Interviewer: The target is a YCII-related domain-containing protein from Pantoea. Where does the binder sit?

Designer: The binder, an antibody Fv, covers a mostly helical patch and its neighboring loops. All structures and binding outcomes here are computer predictions, not measurements.

Interviewer: The target sequence is: MLFAVRFYDRADRADIRKIYMDAHLQWLESVRSGVLIAGSLREHATAHPDGALWIVEAESKEAVETLLKQDPFWQVGLRHNVDIRLWSKAFDSPVTL

The starting design is: VH: EVQLVQSGAEVKKPGESLKISCKGSGYTFTKYILGWVRQMPGKGLEWMGDIDPEISVSYYSEKFKVQVTISADKSISTAYLQWSSLKASDTAMYYCARKRGPDSKDYGYWGQGTLVTVSS VL: DIVMTQTPLSLSVTPGQPASISCRSSQSLLGADGSNKLHWYLQKPGQSPQLLIYEASNRFEGVPDRFSGSGSGTDFTLKISRVEAEDVGVYYCMQTLLLQVTFGQGTKVEIK

Backbone model:
């Protein structure tokens, strides 16, 4: 199953994002088989990120929750909230970004 | 002047609880992450965990995460390291340390240490 | 976890002579911002650790310029150009690339 995972980060905590980015990226690399797409979200081109969007392949919503709690950004409290939804491709062709 | 003043030495028996403290002064306490470091007698330094006192979020070394609790009371600029049940192997010097800057990961400032002795 | 290996574990130095300590990590410590997440500490006898060098090569405030750090990736060196009596103690490297912070085992520096 595919899940869309929408993170909402704590406001005014660019410091946490900066100092733990390396740990976050190292962890994301180790889970790329399940976290198929990962990226930050921001309101406009010059804004600081205020969240993230992942597309995750997993057996269940509970498996997604277990996985995301391993993320350094979750562990240090950057992620204030998360929304997890089942996701489906509109077309059968492969997605390339 | 940045200062970290730790609570005094402790002599305890196995199975007793303990909470040691680290009081920060000379800076805005909630702006900087604090950590705890263990040094067993004659041994090197071991990182135990950190706390973000702004949001009261702690994260731990895998070795220590089920053995200790790290907390803070930002109203009195104080961080704590706590055991619910001490073991003889907990005999060590414990240091608190503050990150060099708000966006730094290295420790720039250290407390004087608290010696904890656990023996029957 | 990243394993930090220091060599030598102990070293005796004649006053006024240089000293060199090596730290090797089990993986690269080079961060996405181009800085190496490797730091050096000194613990003098009976004292708390003190920061000497942060991010491989930057001296912390108040640290004498006889201390210098170099290296990148997995291999790092701390140098003391002329060892003084006050430099006696145990030197530690520490990595902060990952959440799990790890220290080297320490290098004891003594005066001959």
């Amino acid at each position: 199953m595919l899940f869309a995972v929408r993170f909402y980060d704590r406001a005014d905590r660019a410091d946490i994002r900066k100092i733990y980015m390396d740990a976050h990226l190292q962890w994301l690399e180790s889970v790329r088989s399940g976290v198929l797409i990962a990226g930050s979200l921001r309101e406009h081109a010059t804004a600081h990120p205020d969240g993230a969007l992942w597309i995750v392949e997993a057996e269940s919503k509970e498996a997604v929750e277990t996985l995301l709690k391993q993320d350094p950004f979750w562990q240090v409290g950057l992620r204030h909230n998360v929304d997890i939804r089942l996701w489906s491709k509109a077309f059968d062709s492969p997605v390339t970004l | 002047e940045v200062q970290l003043v730790q609570s005094g030495a402790e002599v305890k028996k196995p199975g007793e609880s303990l909470k040691i403290s680290c009081k920060g002064s000379g800076y805005t306490f909630t702006k900087y992450i604090l950590g705890w470091v263990r040094q067993m007698p004659g041994k090197g330094l071991e990182w135990m965990g950190d706390i973000d006192p702004e949001i009261s979020v702690s994260y731990y070394s895998e070795k220590f995460k089920v053995q200790v609790t790290i907390s803070a009371d930002k109203s009195i600029s104080t961080a704590y390291l706590q055991w619910s049940s001490l073991k003889a192997s907990d005999t060590a010097m414990y240091y608190c340390a503050r990150k060099r800057g708000p966006d730094s990961k290295d420790y720039g400032y250290w407390g004087q240490g608290t010696l904890v002795t656990v023996s029957s | 976890d990243i394993v930090m290996t220091q060599t030598p574990l102990s070293l005796s130095v004649t006053p006024g002579q240089p000293a060199s300590i090596s730290c090797r990590s089990s993986q690269s410590l080079l961060g996405a911002d181009g800085s190496n997440k490797l730091h050096w500490y000194l613990q003098k006898p009976g004292q708390s650790p003190q920061l000497l060098i942060y991010e491989a090569s930057n001296r912390f405030e108040g640290v004498p310029d006889r201390f210098s750090g170099s290296g990148s990736g997995t291999d790092f060196t701390l140098k003391i150009s002329r060892v003084e009596a006050e430099d006696v103690g145990v030197y530690y490297c520490m990595q902060t690339l990952l959440l799990q912070v790890t220290f080297g085992q320490g290098t004891k520096v003594e005066i001959k």

Numbering runs sequentially along each chain. Binder residues carry HC for heavy chain or LC for light chain, and all others are the target's.

We begin with LC L to D at position 98, where the leucine rests against Q26. What happens?

Designer: By the model, this candidate is far less likely to bind. No reliable pose emerges, so there are no new contacts to inspect. A negative charge may be costly to shield from water here.

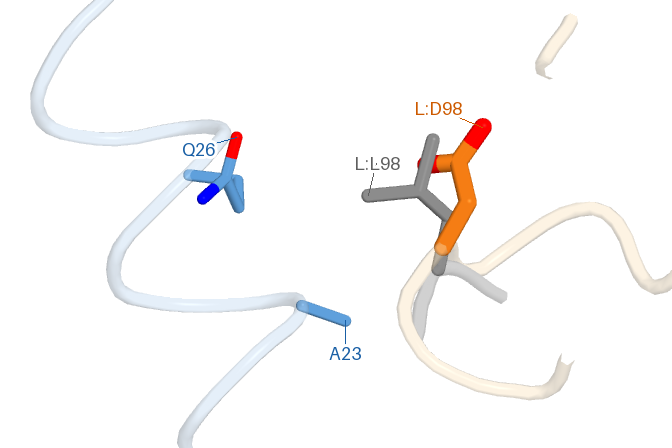
LC L to D at position 98 near A23 and Q26, overlaid on the earlier pose, with the old side chain gray, the new orange and target residues blue. The close-ups each come from a single predicted structure, whose polar contacts are dashed; a bond that most other predictions lack is treated as absent in the text.

Interviewer: Next are HC D to E at position 52 and HC V to W at position 57. The aspartate forms a salt bridge with R13, and the valine touches V76 and G77.

Designer: Predicted binding becomes less likely. The glutamate keeps the bridge and reaches I16. The tryptophan keeps the valine's contacts and hydrogen-bonds to the Q75 backbone, while HC Y59 also bonds to Q75. However, HC I55 loses G77, so the extra bulk may unsettle the loop.

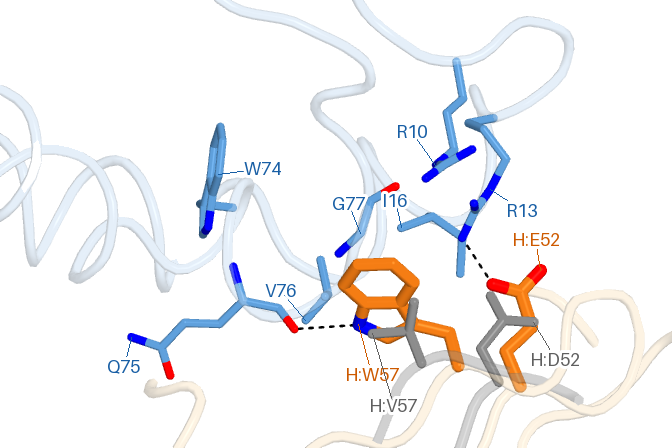
HC D to E at position 52 and V to W at position 57, with R13, I16, Q75 and V76.

Interviewer: What about LC A to R at position 32 with LC L to Y at position 97? The alanine's backbone bonds to D22. The leucine lies against D22 and Q26 and shares a backbone hydrogen bond with A23.

Designer: The model makes binding far less likely. The pose changes, with both new residues bonding to Q26 and the arginine touching L25. One or both larger side chains may not fit the original arrangement.

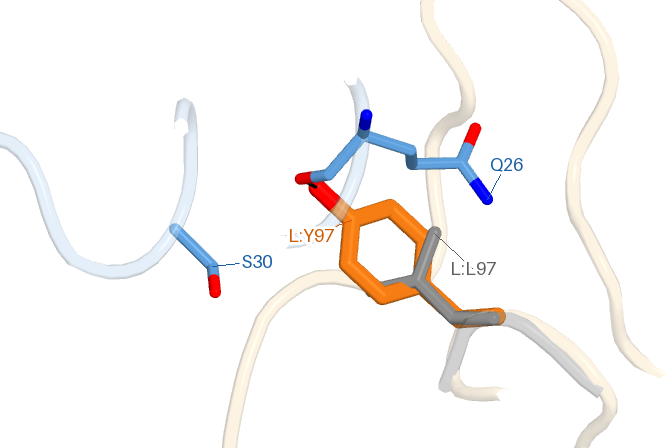
LC L to Y at position 97 near Q26 and S30, with the old binder overlaid on the new pose.

Interviewer: And LC L to I at position 97 alone, replacing that same leucine beside D22 and Q26?

Designer: It is about as likely to bind, by the model, so the leucine stays. Isoleucine loses Q26 but retains D22 and the A23 backbone bond, suggesting that a similar aliphatic side chain suffices.

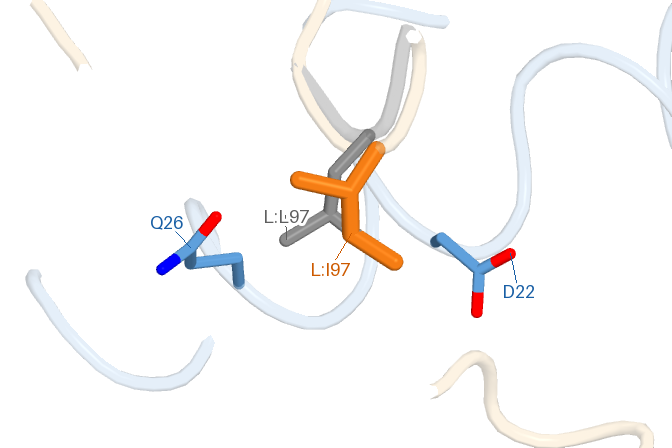
LC L to I at position 97, with D22 and Q26.

Interviewer: Now HC Y to Q at position 59 joins LC L to D at position 97. The tyrosine touches Y20 and V76, and the leucine D22 and Q26.

Designer: This pair is far less likely to bind, and the model finds no dependable pose. The aspartate may repel D22, and glutamine gives up an aromatic surface, but the effects cannot be separated.

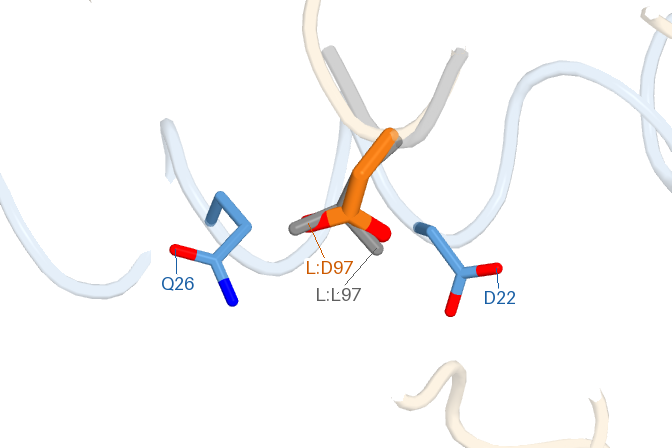
LC L to D at position 97 near D22 and Q26, overlaid on the earlier pose.

Interviewer: Take HC Y to W at position 59. Besides touching Y20 and V76, the tyrosine hydrogen-bonds to Y20.

Designer: Binding is far more likely, by the model, and this becomes the working design. Tryptophan contacts both residues without that bond, while HC D103 stops packing against K18 and LC L97 against Q26. The broader ring probably covers this hydrophobic patch better.

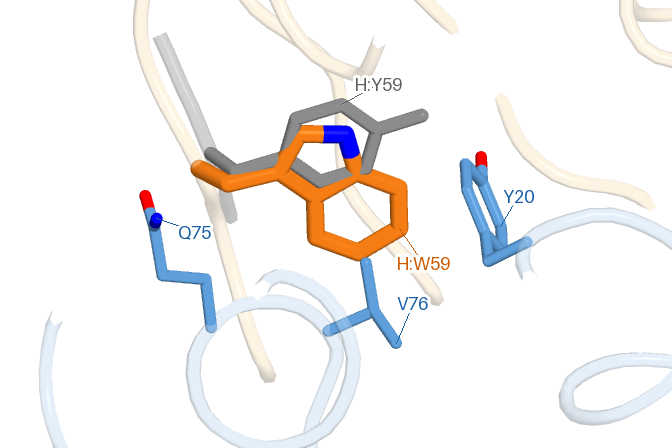
HC Y to W at position 59, with Y20, Q75 and V76.

Interviewer: Next come HC Y to H at position 32 and LC A to Y at position 32. The old HC residue has no consistent target contact, and the alanine has its backbone bond to D22.

Designer: The model rates this more likely to bind, and both mutations carry forward. LC Y32 keeps the bond and lays its ring against M21 and L25, while HC H32 makes no lasting contact. The added hydrophobic packing is a plausible reason, though neither mutation appears alone.

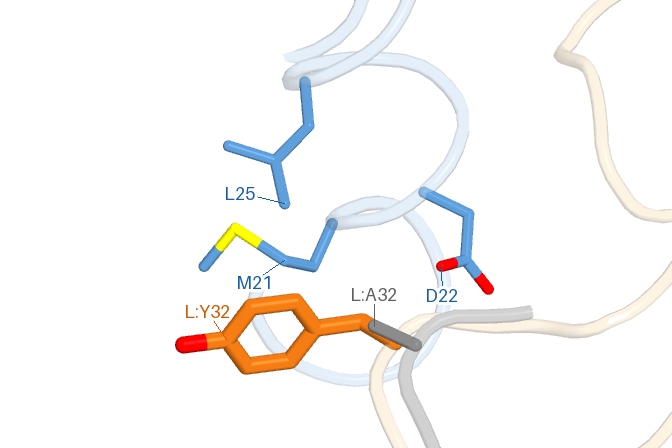
LC A to Y at position 32, with M21, D22 and L25.

Interviewer: How about LC G to N at position 31 with LC L to H at position 97? The glycine grazes D22, and the leucine contacts D22 and A23.

Designer: The predicted chance of binding falls sharply. The pose shifts, with the asparagine bonding to the Q75 backbone and the histidine only brushing W74. Losing the anchor at D22 and A23 may be the cost.

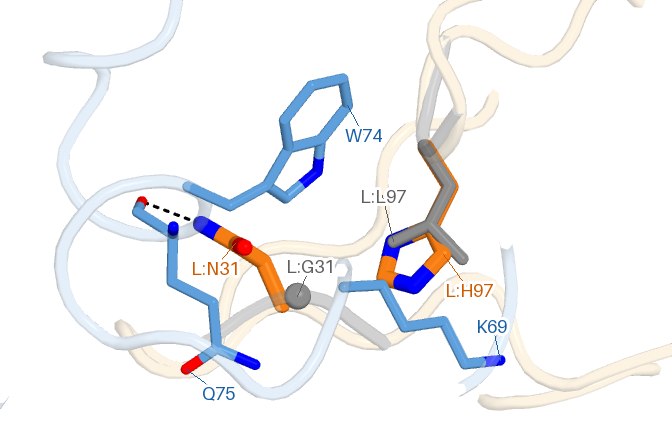
LC G to N at position 31 and L to H at position 97 near W74 and Q75, with the old binder overlaid on the new pose.

Interviewer: Consider HC P to G at position 102 with LC G to R at position 31. The proline skims D15 and I19, and the old glycine D22.

Designer: That candidate is far less likely to bind, by the model. The arginine presses against D22, but hydrogen bonds vanish between HC K105 and I19, LC Q27 and Q26, and LC Y32 and D22. Crowding by arginine or a floppier HC loop could be responsible.

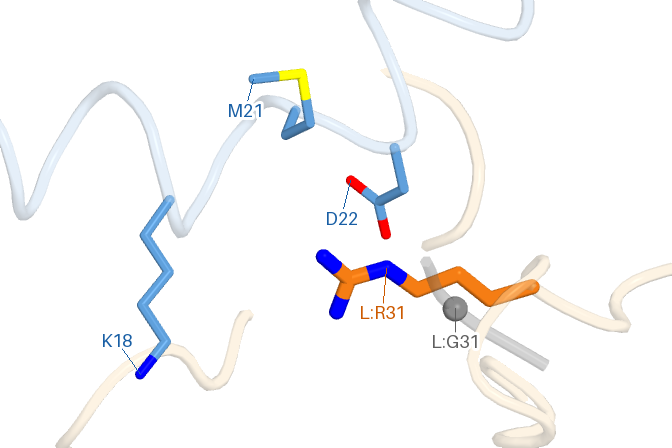
LC G to R at position 31, with K18, M21 and D22.

Interviewer: What of HC V to E at position 57 and HC S to V at position 104? The old valine meets V76 and G77, and the serine hardly reaches I19.

Designer: The prediction is essentially unchanged, and neither is kept. Both replacements make the same contacts as before, so these positions seem fairly tolerant.

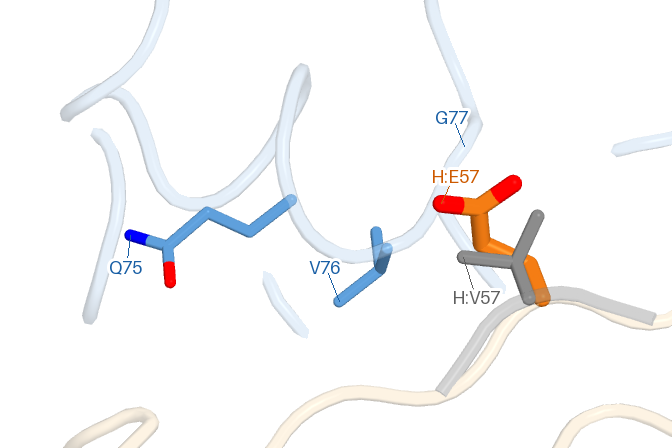
HC V to E at position 57, with Q75, V76 and G77.

Interviewer: Then there are HC K to L at position 99 and HC K to R at position 105. The first lysine grazes Y20. The second lies along I19 and Y20, bonding to the I19 backbone.

Designer: Together they make binding more likely, by the model, and both enter the working design. The leucine brushes I19, and the arginine covers I19 and Y20 without the backbone bond. The contacts don't explain the gain, though arginine's flat end may suit this surface.

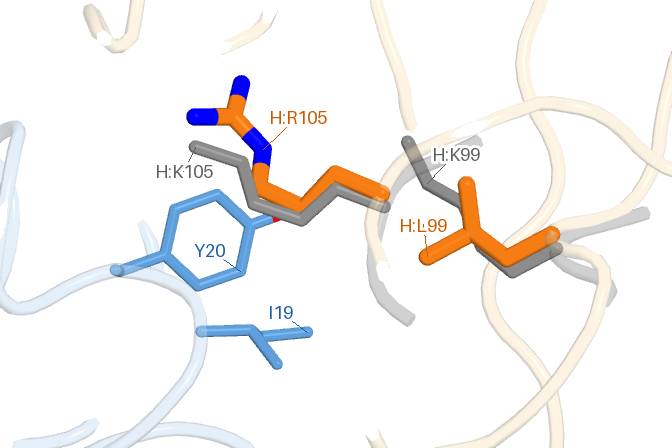
HC K to L at position 99 and K to R at position 105, with I19 and Y20.

Interviewer: And HC E to D at position 54 with HC S to G at position 58? The originals lightly touch R13 and Q75, respectively.

Designer: Modelled binding is about equally likely, so the working design stands. The aspartate forms a salt bridge with R13, and the glycine still skims Q75. With HC D52 already pairing with R13, another acid may add little.

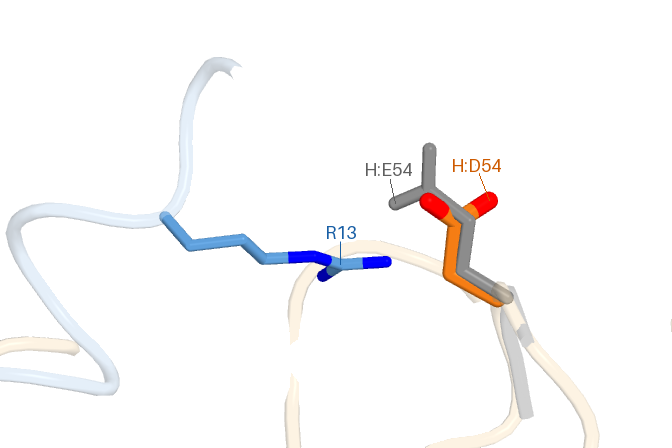
HC E to D at position 54, with R13.

Interviewer: Next are LC K to R at position 37 and LC L to T at position 98. The lysine just reaches D22, and the leucine rests on Q26.

Designer: The model sees no real difference, and neither carries forward. Arginine forms a salt bridge with D22, and threonine keeps the Q26 contact. That hints that aspartate's earlier problem at LC position 98 is its charge.

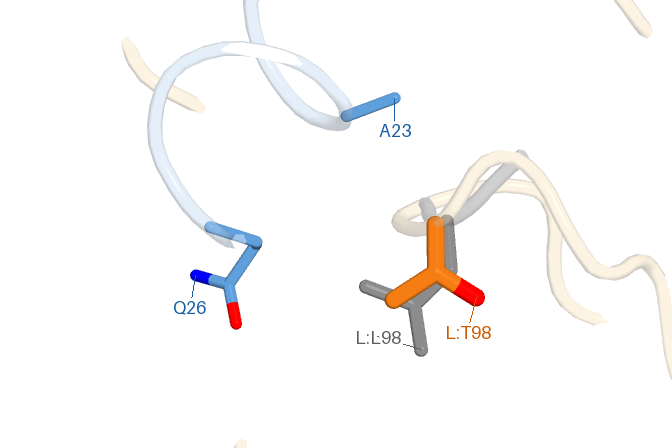
LC L to T at position 98, with A23 and Q26.

Interviewer: What does HC E to K at position 54 do, given the glutamate's faint contact with R13?

Designer: It leaves predicted binding about as likely, and the glutamate stays. The lysine puts a positive charge near R13, and HC I55 loses its contact with that arginine. Water may screen the repulsion.

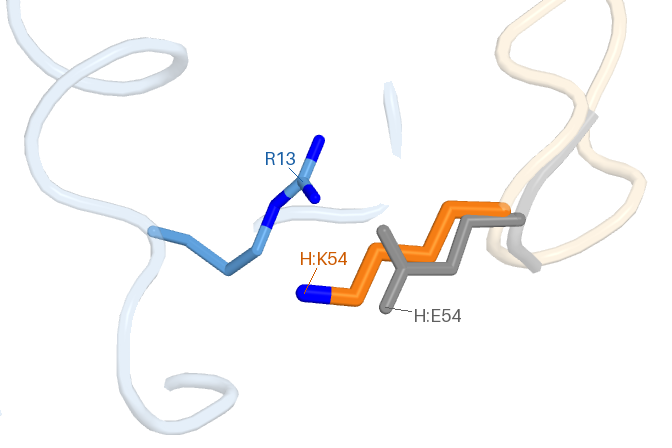
HC E to K at position 54, with R13.

Interviewer: Now take HC D to E at position 50 and HC P to R at position 102. The aspartate grazes Y20, and the proline now sits against D15.

Designer: By the model, the chance of binding holds level, so neither is adopted. Glutamate hydrogen-bonds to Y20 and arginine adds a salt bridge with D15, while HC I55 loses R13. The new polar contacts may only repay the cost of displacing water.

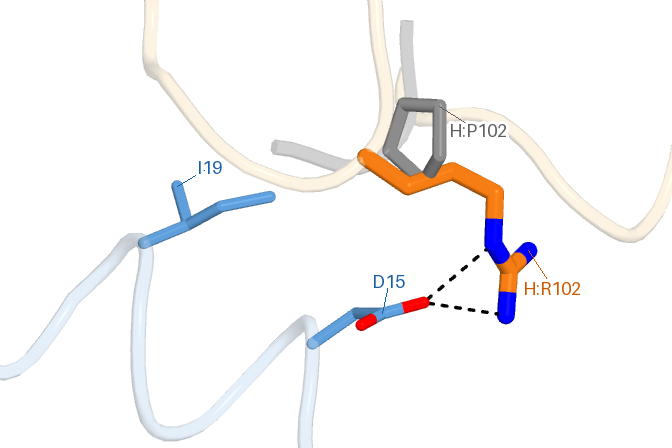
HC P to R at position 102, with D15 and I19.

Interviewer: What about HC S to R at position 58 with HC D to I at position 103? The serine brushes Q75, and the aspartate I19.

Designer: This candidate is less likely to bind, by the model. The arginine still only skims Q75, the isoleucine meets D15, LC K37 gains a salt bridge with D22, and HC I55 loses R13. Making the binder more positive near the target's basic residues may hurt, but the cause is unclear.

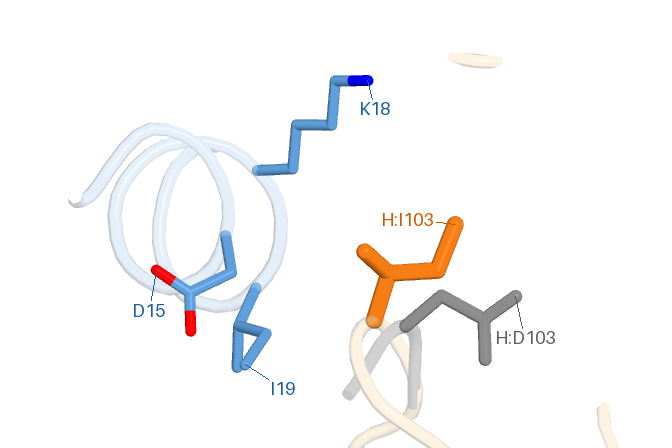
HC D to I at position 103, with D15, K18 and I19.

Interviewer: Which design comes out best overall?

Designer: The one carrying HC H32, HC W59, HC L99, HC R105 and LC Y32. By the model, it is far more likely to bind than the start, and its interface is predicted with confidence.

Its sequence is: VH: EVQLVQSGAEVKKPGESLKISCKGSGYTFTKHILGWVRQMPGKGLEWMGDIDPEISVSWYSEKFKVQVTISADKSISTAYLQWSSLKASDTAMYYCARLRGPDSRDYGYWGQGTLVTVSS VL: DIVMTQTPLSLSVTPGQPASISCRSSQSLLGYDGSNKLHWYLQKPGQSPQLLIYEASNRFEGVPDRFSGSGSGTDFTLKISRVEAEDVGVYYCMQTLLLQVTFGQGTKVEIK

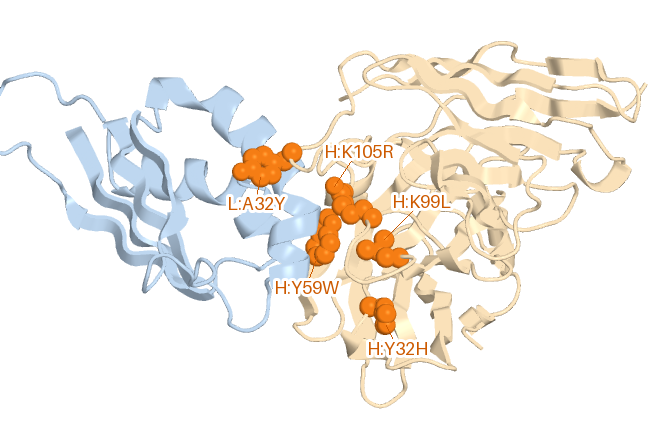
The whole final complex, with the target pale blue, the binder pale orange and side chains that differ from the start as orange spheres.

Interviewer: So what does this target want from a binder?

Designer: The predictions favor close packing around Y20. The clearest preference is tryptophan at HC position 59, spanning Y20 and V76, with HC I33, HC R105 and LC L99 also meeting Y20. An aromatic ring at LC position 32 appears to suit M21 and L25. HC D52 supplies an acid for R13, and LC Q27 a hydrogen bond for Q26.

They also favor leucine or isoleucine at LC position 97, preserving the backbone bond to A23, and an uncharged side chain at LC position 98. Judging from paired mutations, avoid enlarging LC G31, putting rings or an acid at LC position 97, or adding bulk at HC positions 52 and 57 together. Extra salt bridges bring no clear predicted benefit.